# Reading a nanobody interface on a DUF4258 protein

The starting design is a 123-residue nanobody that sits across helices and the N-terminal stretch of its target, a DUF4258 domain-containing protein from Cyanophyceae.

Target sequence: MSKVDFIISNHAAIEINRRNIRIEDIQQVLNSPQQIISARPGRKIYQSIVDMGGKQYLLRLIVDEENPPVLVTVYRTSKVQKYWR

Starting nanobody: EVQLVESGGGLVQPGGSLRLSCAASGFTDDYLLMSWVRQAPGKGLEWVATINGTGGSTSYVDSVQGRFTISRDNAKKSLYLQMNSLRAEDTAVYYCARSYLGGADLGRPGAKRGQGTLVTVSS

Predicted complex (target, then binder):
């Protein structure tokens, strides 16, 4: 199994810790996102519905498409329908 | 200036164990993601494991799952890799790295790694 390589920005690393987001969930969304949305040229939002503590959230990862790509930040939201395409 | 220094490598028989250490200095940032990566002779870099800044979340490459354990001690600014049930294919130079997820070349901007510690698994 191959995993996609990502640079984790310092800001993203801080947000992962602050929001208590599991590394496995980050990897799953980066490797197999349920949706990828273009935010602007060179920036994408990778997103998937994940179960966190028995509750469903939309996990959204902001990715700059550099080489290798950079995870700029991450957050989760219970307002799935607001962002689901 | 950030420095990462790996230690604990050596020669071990198949089935044996080693514990690698990584001492970080020059950091003022708490809670950085830290990873172990390795480079087998004649091969590219392979991501091995990652731990989040608090130590509450970890992830491993499939080939080491259940045999290796990544951990950290933030008071000592240290990262560890406990390697059990070692196999010949685990022979590699092991590096600790920050701000990295996956198996990419660590020579890229934003990635930091140490000089490595050699682990040789041989009968």
């Amino acid at each position: 199994m191959s995993k996609v390589d990502f640079i984790i920005s310092n800001h993203a690393a801080i947000e992962i810790n602050r929001r208590n987001i599991r590394i496995e969930d980050i990897q799953q969304v980066l490797n197999s996102p349920q949706q990828i949305i273009s935010a602007r040229p060179g920036r994408k939002i990778y997103q998937s519905i994940v179960d966190m503590g028995g509750k469903q959230y939309l996990l959204r990862l902001i990715v700059d498409e550099e080489n290798p790509p950079v995870l700029v930040t991450v957050y989760r939201t219970s307002k799935v329908q607001k962002y689901w395409r | 200036e950030v420095q990462l220094v790996e230690s604990g490598g050596g020669l071990v028989q198949p089935g044996g164990s080693l514990r690698l250490s990584c001492a970080a200095s020059g950091f003022t940032d708490d809670y950085l993601l830290m990873s172990w990566v390795r480079q087998a002779p004649g091969k590219g870099l392979e991501w091995v494991a990652t731990i989040n800044g608090t130590g509450g979340s970890t992830s491993y490459v499939d080939s080491v799952q259940g045999r290796f354990t990544i951990s950290r001690d933030n008071a000592k600014k240290s990262l560890y890799l406990q390697m059990n049930s070692l196999r010949a294919e685990d022979t590699a130079v092991y590096y600790c790295a920050r701000s990295y997820l996956g198996g990419a070349d660590l020579g890229r901007p934003g990635a930091k790694r140490g000089q490595g510690t050699l682990v040789t698994v041989s009968s």

Every structure and every effect on binding described here is computed, not measured. Numbering runs sequentially along each chain and follows no antibody scheme.

In the binder's CDR3, S99 and L101 pair their backbones with target I8 and F6, while G103 and A104 hydrogen-bond to target D5. Binder L33, T50, S57 and S59 gather around target I23, and framework W47 rests on target Q27. The backbones of binder Y31 and G53 hydrogen-bond to target N17.

Each candidate is built from the best design so far, the incumbent, and compared with it. All changes are in the binder.

## The end of CDR2 and the flank of CDR3

S59D changes a CDR2 serine that lies against target I23 and hydrogen-bonds to Q27. It is expected to hurt badly. No reliable pose emerges, so the reason is a guess: a carboxylate may be costly to bury beside an isoleucine.

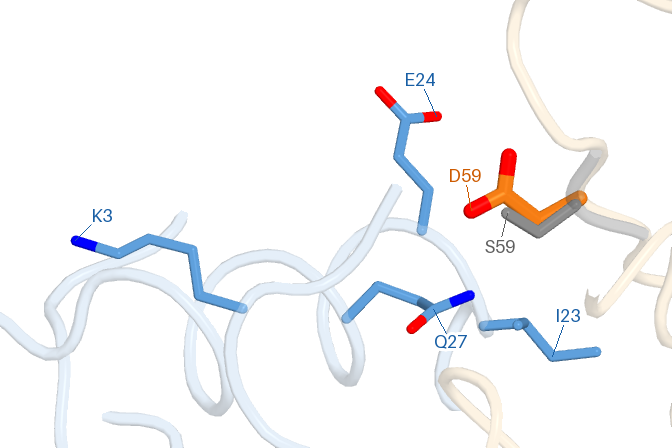
S59D near target K3, I23, E24 and Q27, with the old side chain gray, the new one orange and target residues blue. Here and below, any dashes link polar atoms that lie close in one sampled model; the text counts only contacts that most of the models share.

R108D reverses the charge of a CDR3 arginine that hydrogen-bonds to target N67 and leans on N67 and P68. Little difference is expected, and the starting design stays. The nanobody adopts another pose, with its D108 against target Y75, perhaps trading one modest contact for another.

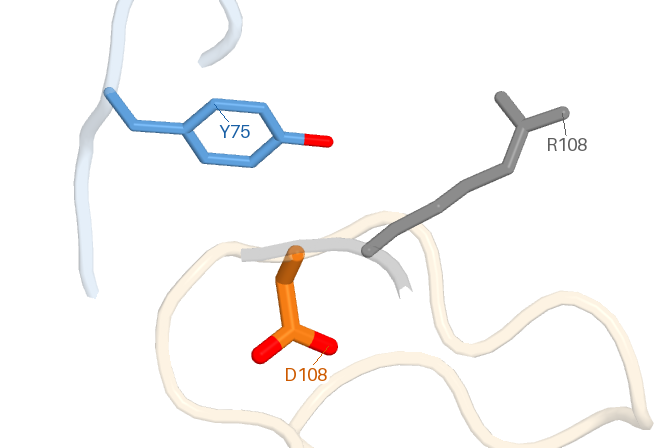
R108D and target Y75, with the old binder laid onto the new pose.

T58V alters a CDR2 threonine that only grazes target I23 and E24. This change is expected to help, and it joins the incumbent. Valine grazes the same residues, so the contacts do not explain the gain. Its preference for extended backbone may steady the strand between binder S57 and S59.

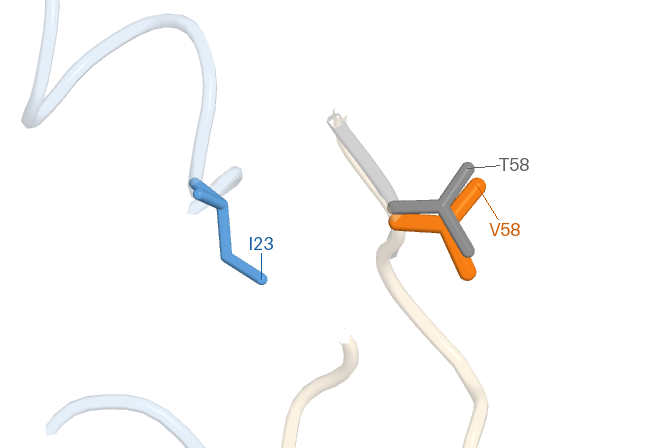
T58V beside target I23.

## CDR3 along the target's N-terminal stretch

L101K replaces the CDR3 leucine that pairs with the backbone of target F6 and nestles against I8 and Q27. It is expected to hurt severely. The complex has no dependable pose, plausibly because lysine brings a charge into largely hydrophobic surroundings.

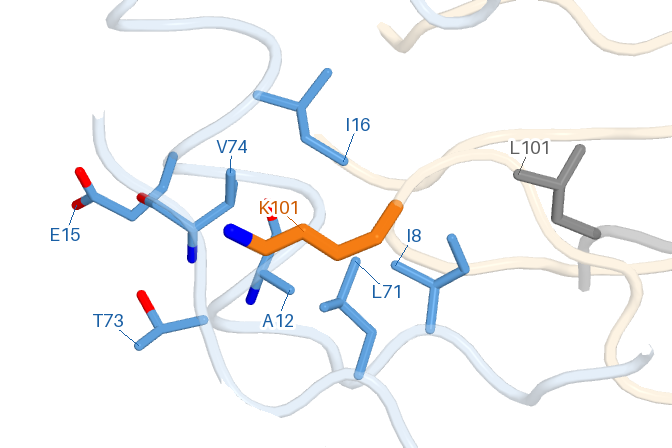
L101K laid onto the earlier pose, with target residues including I8, A12, E15 and I16.

The next candidate combines L106G and K112Y, at CDR3 positions with no steady hold on the target. Together they are expected to help, and both are carried forward. Binder Y112 now lies on target I7, and G106 brushes target D5. Elsewhere, binder Y31 gains packing and a hydrogen bond with target N10, while A104 loses its bond to target D5. An aromatic ring covering an isoleucine is an appealing explanation, but neither change is tested alone.

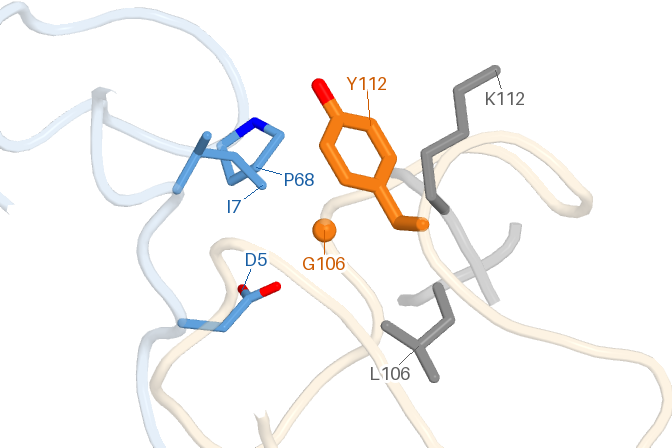
L106G and K112Y with target D5, I7 and P68, the old binder laid onto the new pose.

L101I swaps the leucine against target F6, I8 and Q27 for its isomer. The swap is expected to hurt a great deal. Isoleucine keeps those contacts, but binder Y31 lets go of target N10, and binder L32 settles there instead. The local contacts do not explain so large a penalty; branching closer to the backbone may shift how the nanobody sits.

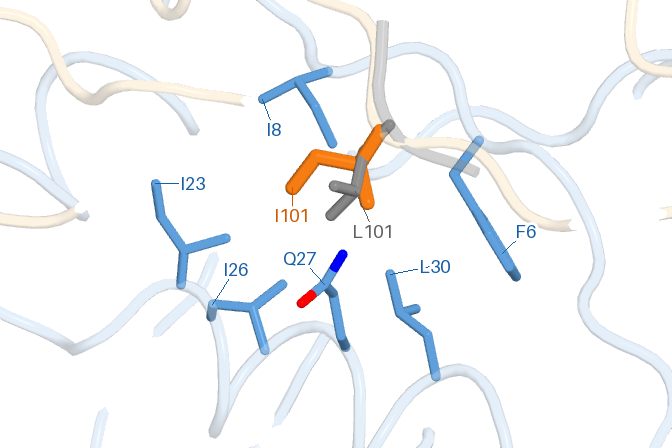
L101I among target F6, I8, I23, I26, Q27 and L30.

G102A adds a methyl group to a CDR3 glycine that skims target V4 and D5. It is expected to hurt, though less than the changes next door. Alanine adds only a faint touch on target Q27. The loop may need glycine's flexibility, or may have little room here.

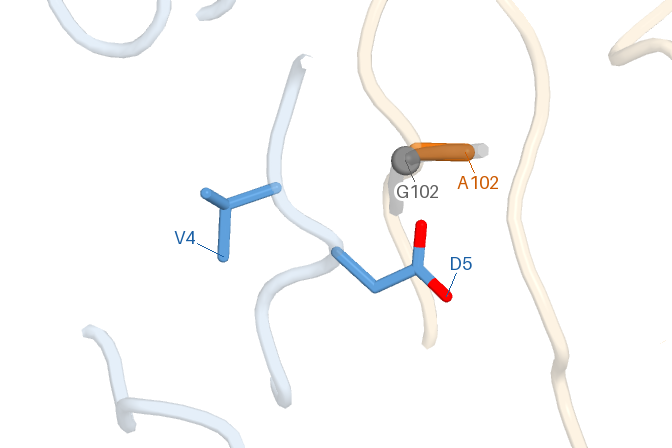
G102A beside target V4 and D5.

## Around the target's helices and D5

T50Y and L101Y put tyrosines in place of the CDR2 threonine on target I23 and the CDR3 leucine on target I8 and Q27. The pair is expected to hurt badly. No convincing pose is found. Either ring could overcrowd the middle of the interface, and their effects cannot be separated.

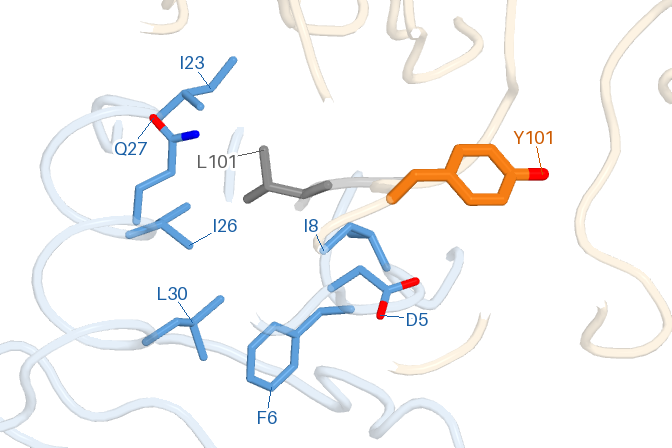
L101Y laid onto the earlier pose, with target residues including F6, I8, I23 and Q27.

G53Q comes with Y100F. The CDR2 glycine bonds through its backbone to target N17, and the CDR3 tyrosine at this stage both rests on and hydrogen-bonds to target D5. This candidate is expected to hurt greatly, and its placement is uncertain. Glutamine may not fit where glycine does, and phenylalanine lacks a hydroxyl to offer the aspartate; either could be responsible.

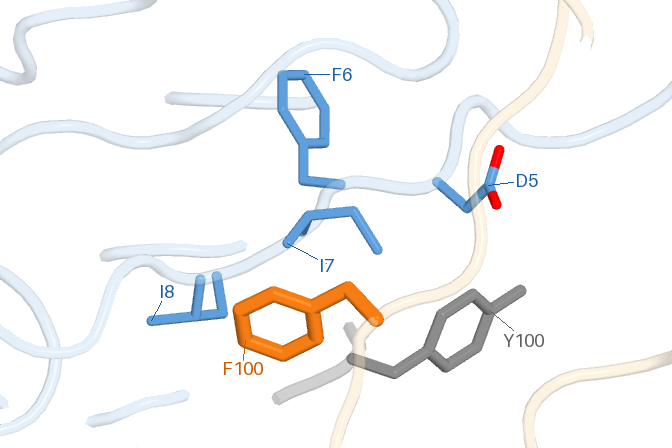
Y100F laid onto the earlier pose, beside target D5, F6, I7 and I8.

Y31L replaces the CDR1 tyrosine that covers target N10 and I14, hydrogen-bonds to N10 and reaches N17 with its backbone. Leucine is expected to hurt severely. Only the backbone bond survives, and binder Y112 also comes off target I7. The tyrosine's reach and polar tip probably help seat the whole nanobody.

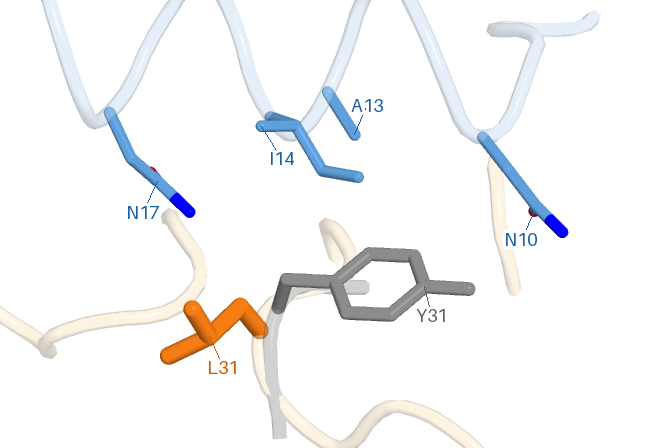
Y31L facing target N10, A13, I14 and N17.

N52L changes a CDR2 asparagine in light contact with target N17 and I23. It is expected to hurt by a wide margin. Leucine presses against target A13, I16 and N17, and binder A104 regains its bond to target D5, but binder Y31 loses its hold on target N10 and N17. The new packing seems to displace something more valuable.

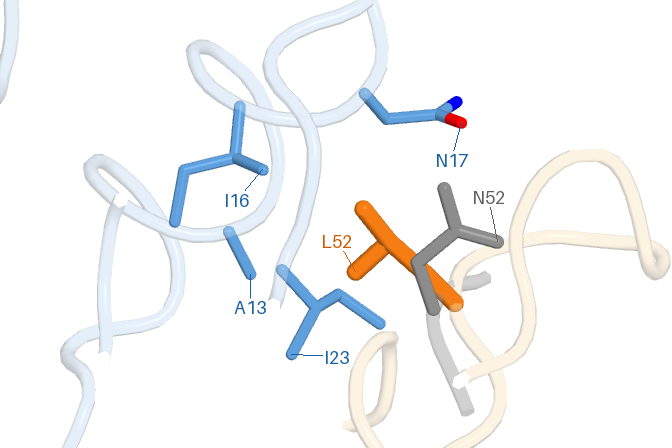
N52L with target A13, I16, N17 and I23.

L33N and G53E alter the CDR1 leucine on target I8 and A13 and the CDR2 glycine bonded to target N17. They are expected to hurt heavily, and no clear pose results. A polar amide on a hydrophobic patch could be the cause, as could a charged side chain where there was none.

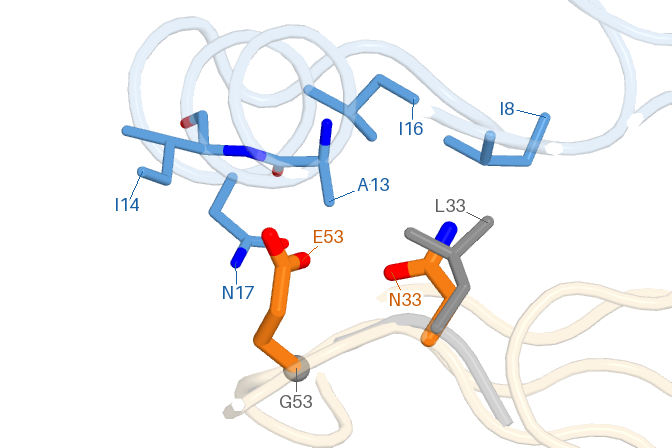
L33N and G53E laid onto the earlier pose, near target I8, A13, I14, I16 and N17.

G106S gives a small polar side chain to the CDR3 glycine that brushes target D5. The expected effect is neutral, so the incumbent keeps glycine. Serine bonds to target D5 through both backbone and side chain, but such bonds may only repay the cost of displacing water.

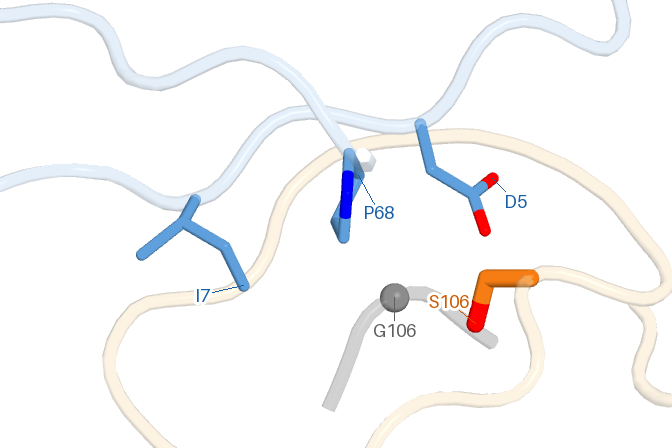
G106S near target D5, I7 and P68.

L33Y and G106A enlarge both the leucine on target I8 and A13 and the glycine near target D5. The combination is expected to hurt sharply, leaving no trustworthy pose. Since binder position 106 tolerates serine, crowding by the tyrosine is the likelier cause, though it is not isolated.

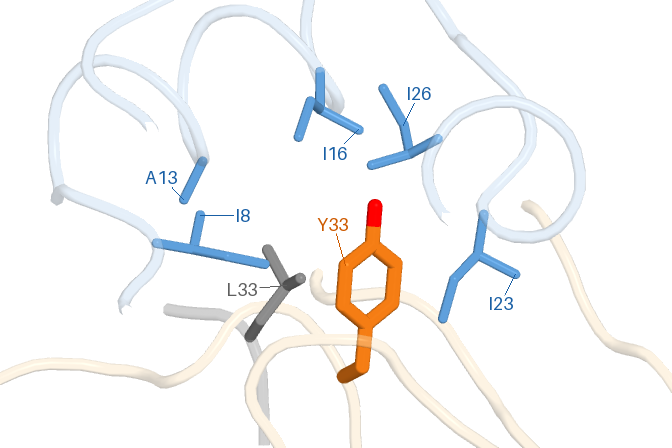
L33Y with target I8, A13, I16, I23 and I26.

L33D changes that same leucine, while T50V changes the CDR2 threonine on target I23. Together they are expected to hurt a great deal. The pose is unresolved. Burying aspartate against target I8 and A13 would probably be costly, although losing the threonine's hydroxyl may matter too.

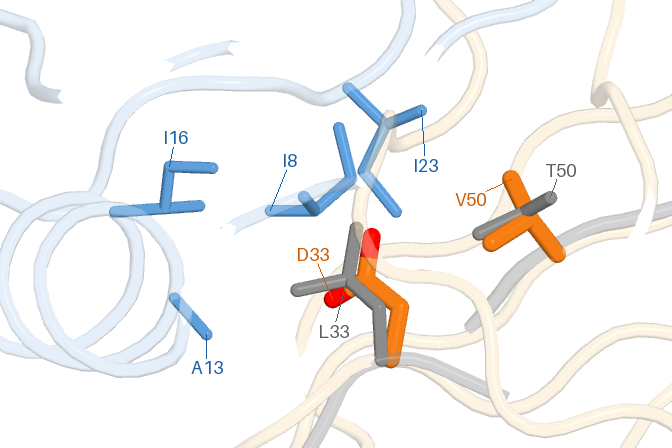
L33D and T50V laid onto the earlier pose, near target I8, A13, I16 and I23.

## The CDR3 flank and the patch around target I8

R108D returns on the current incumbent, where the arginine no longer has a lasting target contact. Here it is expected to help greatly, and it is carried forward. The aspartate itself only grazes target D5, but binder D105 now pairs backbones with target K3 and packs against it, and binder W47 meets target M1. The benefit looks indirect, perhaps a CDR3 shape that better receives the target's N-terminus. Because the same change is neutral in the starting design, it appears to depend on the changes kept since.

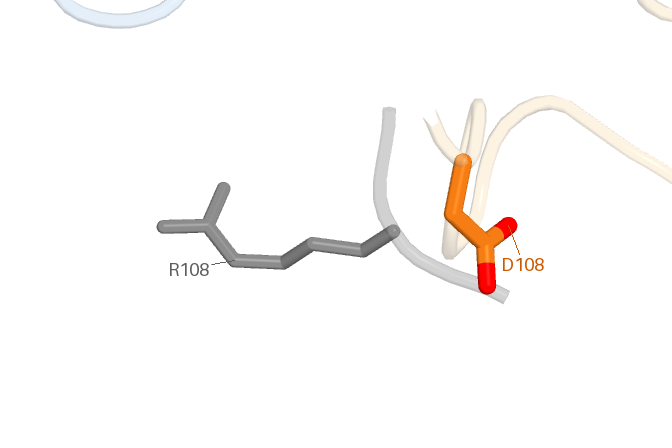
R108D, with the old binder laid onto the new pose and no target residue close enough to draw.

L33M and S99F change the CDR1 leucine resting on target I8 and the CDR3 serine paired with that residue's backbone. This candidate is expected to hurt badly. It yields no reliable pose. A bulky ring might obstruct the backbone pairing, or flexible methionine might fill the leucine's space poorly.

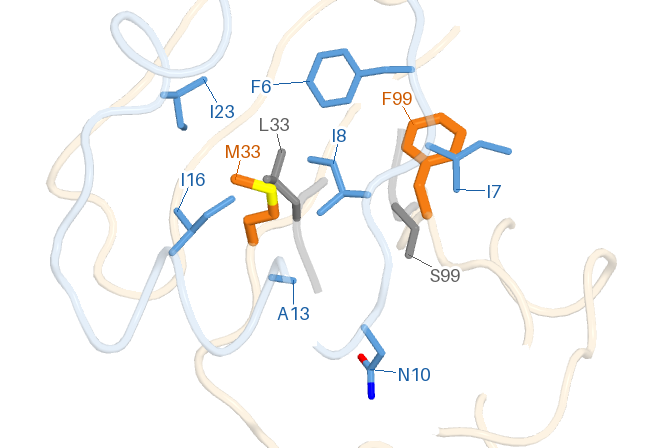
L33M and S99F with target residues including F6, I7, I8 and A13.

N52L is paired with L101V, changing the asparagine that skims target I16, N17 and I23 and the leucine against target F6, I8 and Q27. They are expected to hurt severely. Valine keeps its predecessor's contacts, and binder L52 lies on target A13, I16, N17 and I23. Binder L32 gains target A13 and I14, and binder G107 bonds to target D5, yet Y31 loses target N10 and I14. This echoes both N52L alone and L101I, so either change could be unseating CDR1.

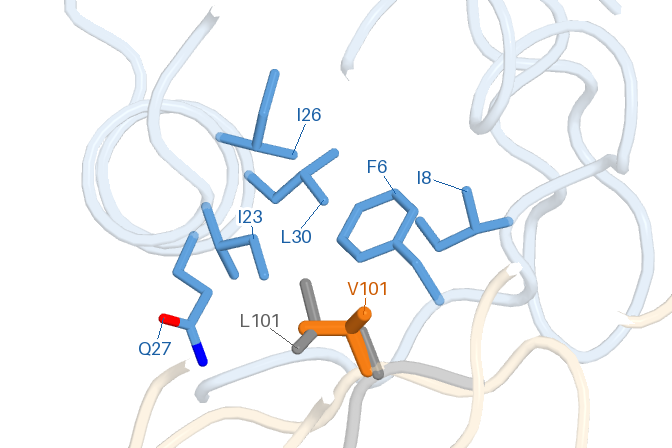
L101V among target F6, I8, I23, I26, Q27 and L30.

## The interface as a whole

The best design in the series carries T58V, L106G, R108D and K112Y, and is predicted to bind far better than the start.

Final nanobody: EVQLVESGGGLVQPGGSLRLSCAASGFTDDYLLMSWVRQAPGKGLEWVATINGTGGSVSYVDSVQGRFTISRDNAKKSLYLQMNSLRAEDTAVYYCARSYLGGADGGDPGAYRGQGTLVTVSS

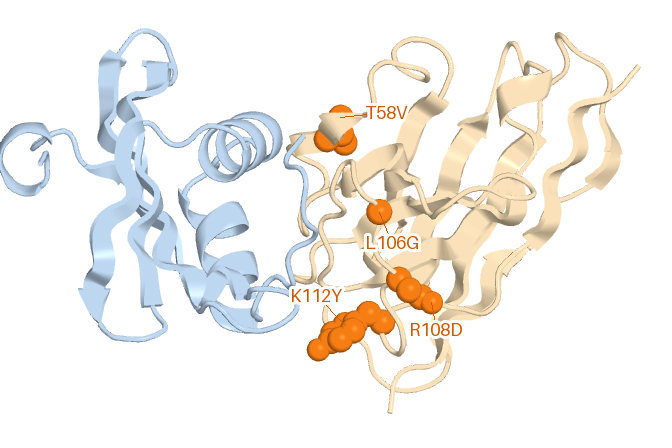
The final complex, with the target pale blue, the binder pale orange and side chains that differ from the start as orange spheres.

The predictions favor a CDR3 that follows the target's N-terminal stretch backbone to backbone, with binder S99, L101, A104 and D105 meeting target I8, F6, S2 and K3, respectively. Binder position 101 wants leucine specifically, since even isoleucine fares far worse, and 102 prefers glycine to alanine. Tyrosine is favored at binder 31, against target N10 and I14. The best design also sets Y100 on target D5 and Y112 on target I7, with leucine at 33 and small residues at 50, 53 and 99, though the evidence for these comes from paired changes. At the edges, the predictions favor valine at binder 58, glycine or serine at 106 and, with the other retained changes in place, aspartate at 108.

They argue against aspartate at binder 59, lysine at 101 and, more tentatively, other charge or extra bulk facing target I8 and I23. They also disfavor leucine at binder 52, whose added packing comes with a loosening of Y31 from the target's helix.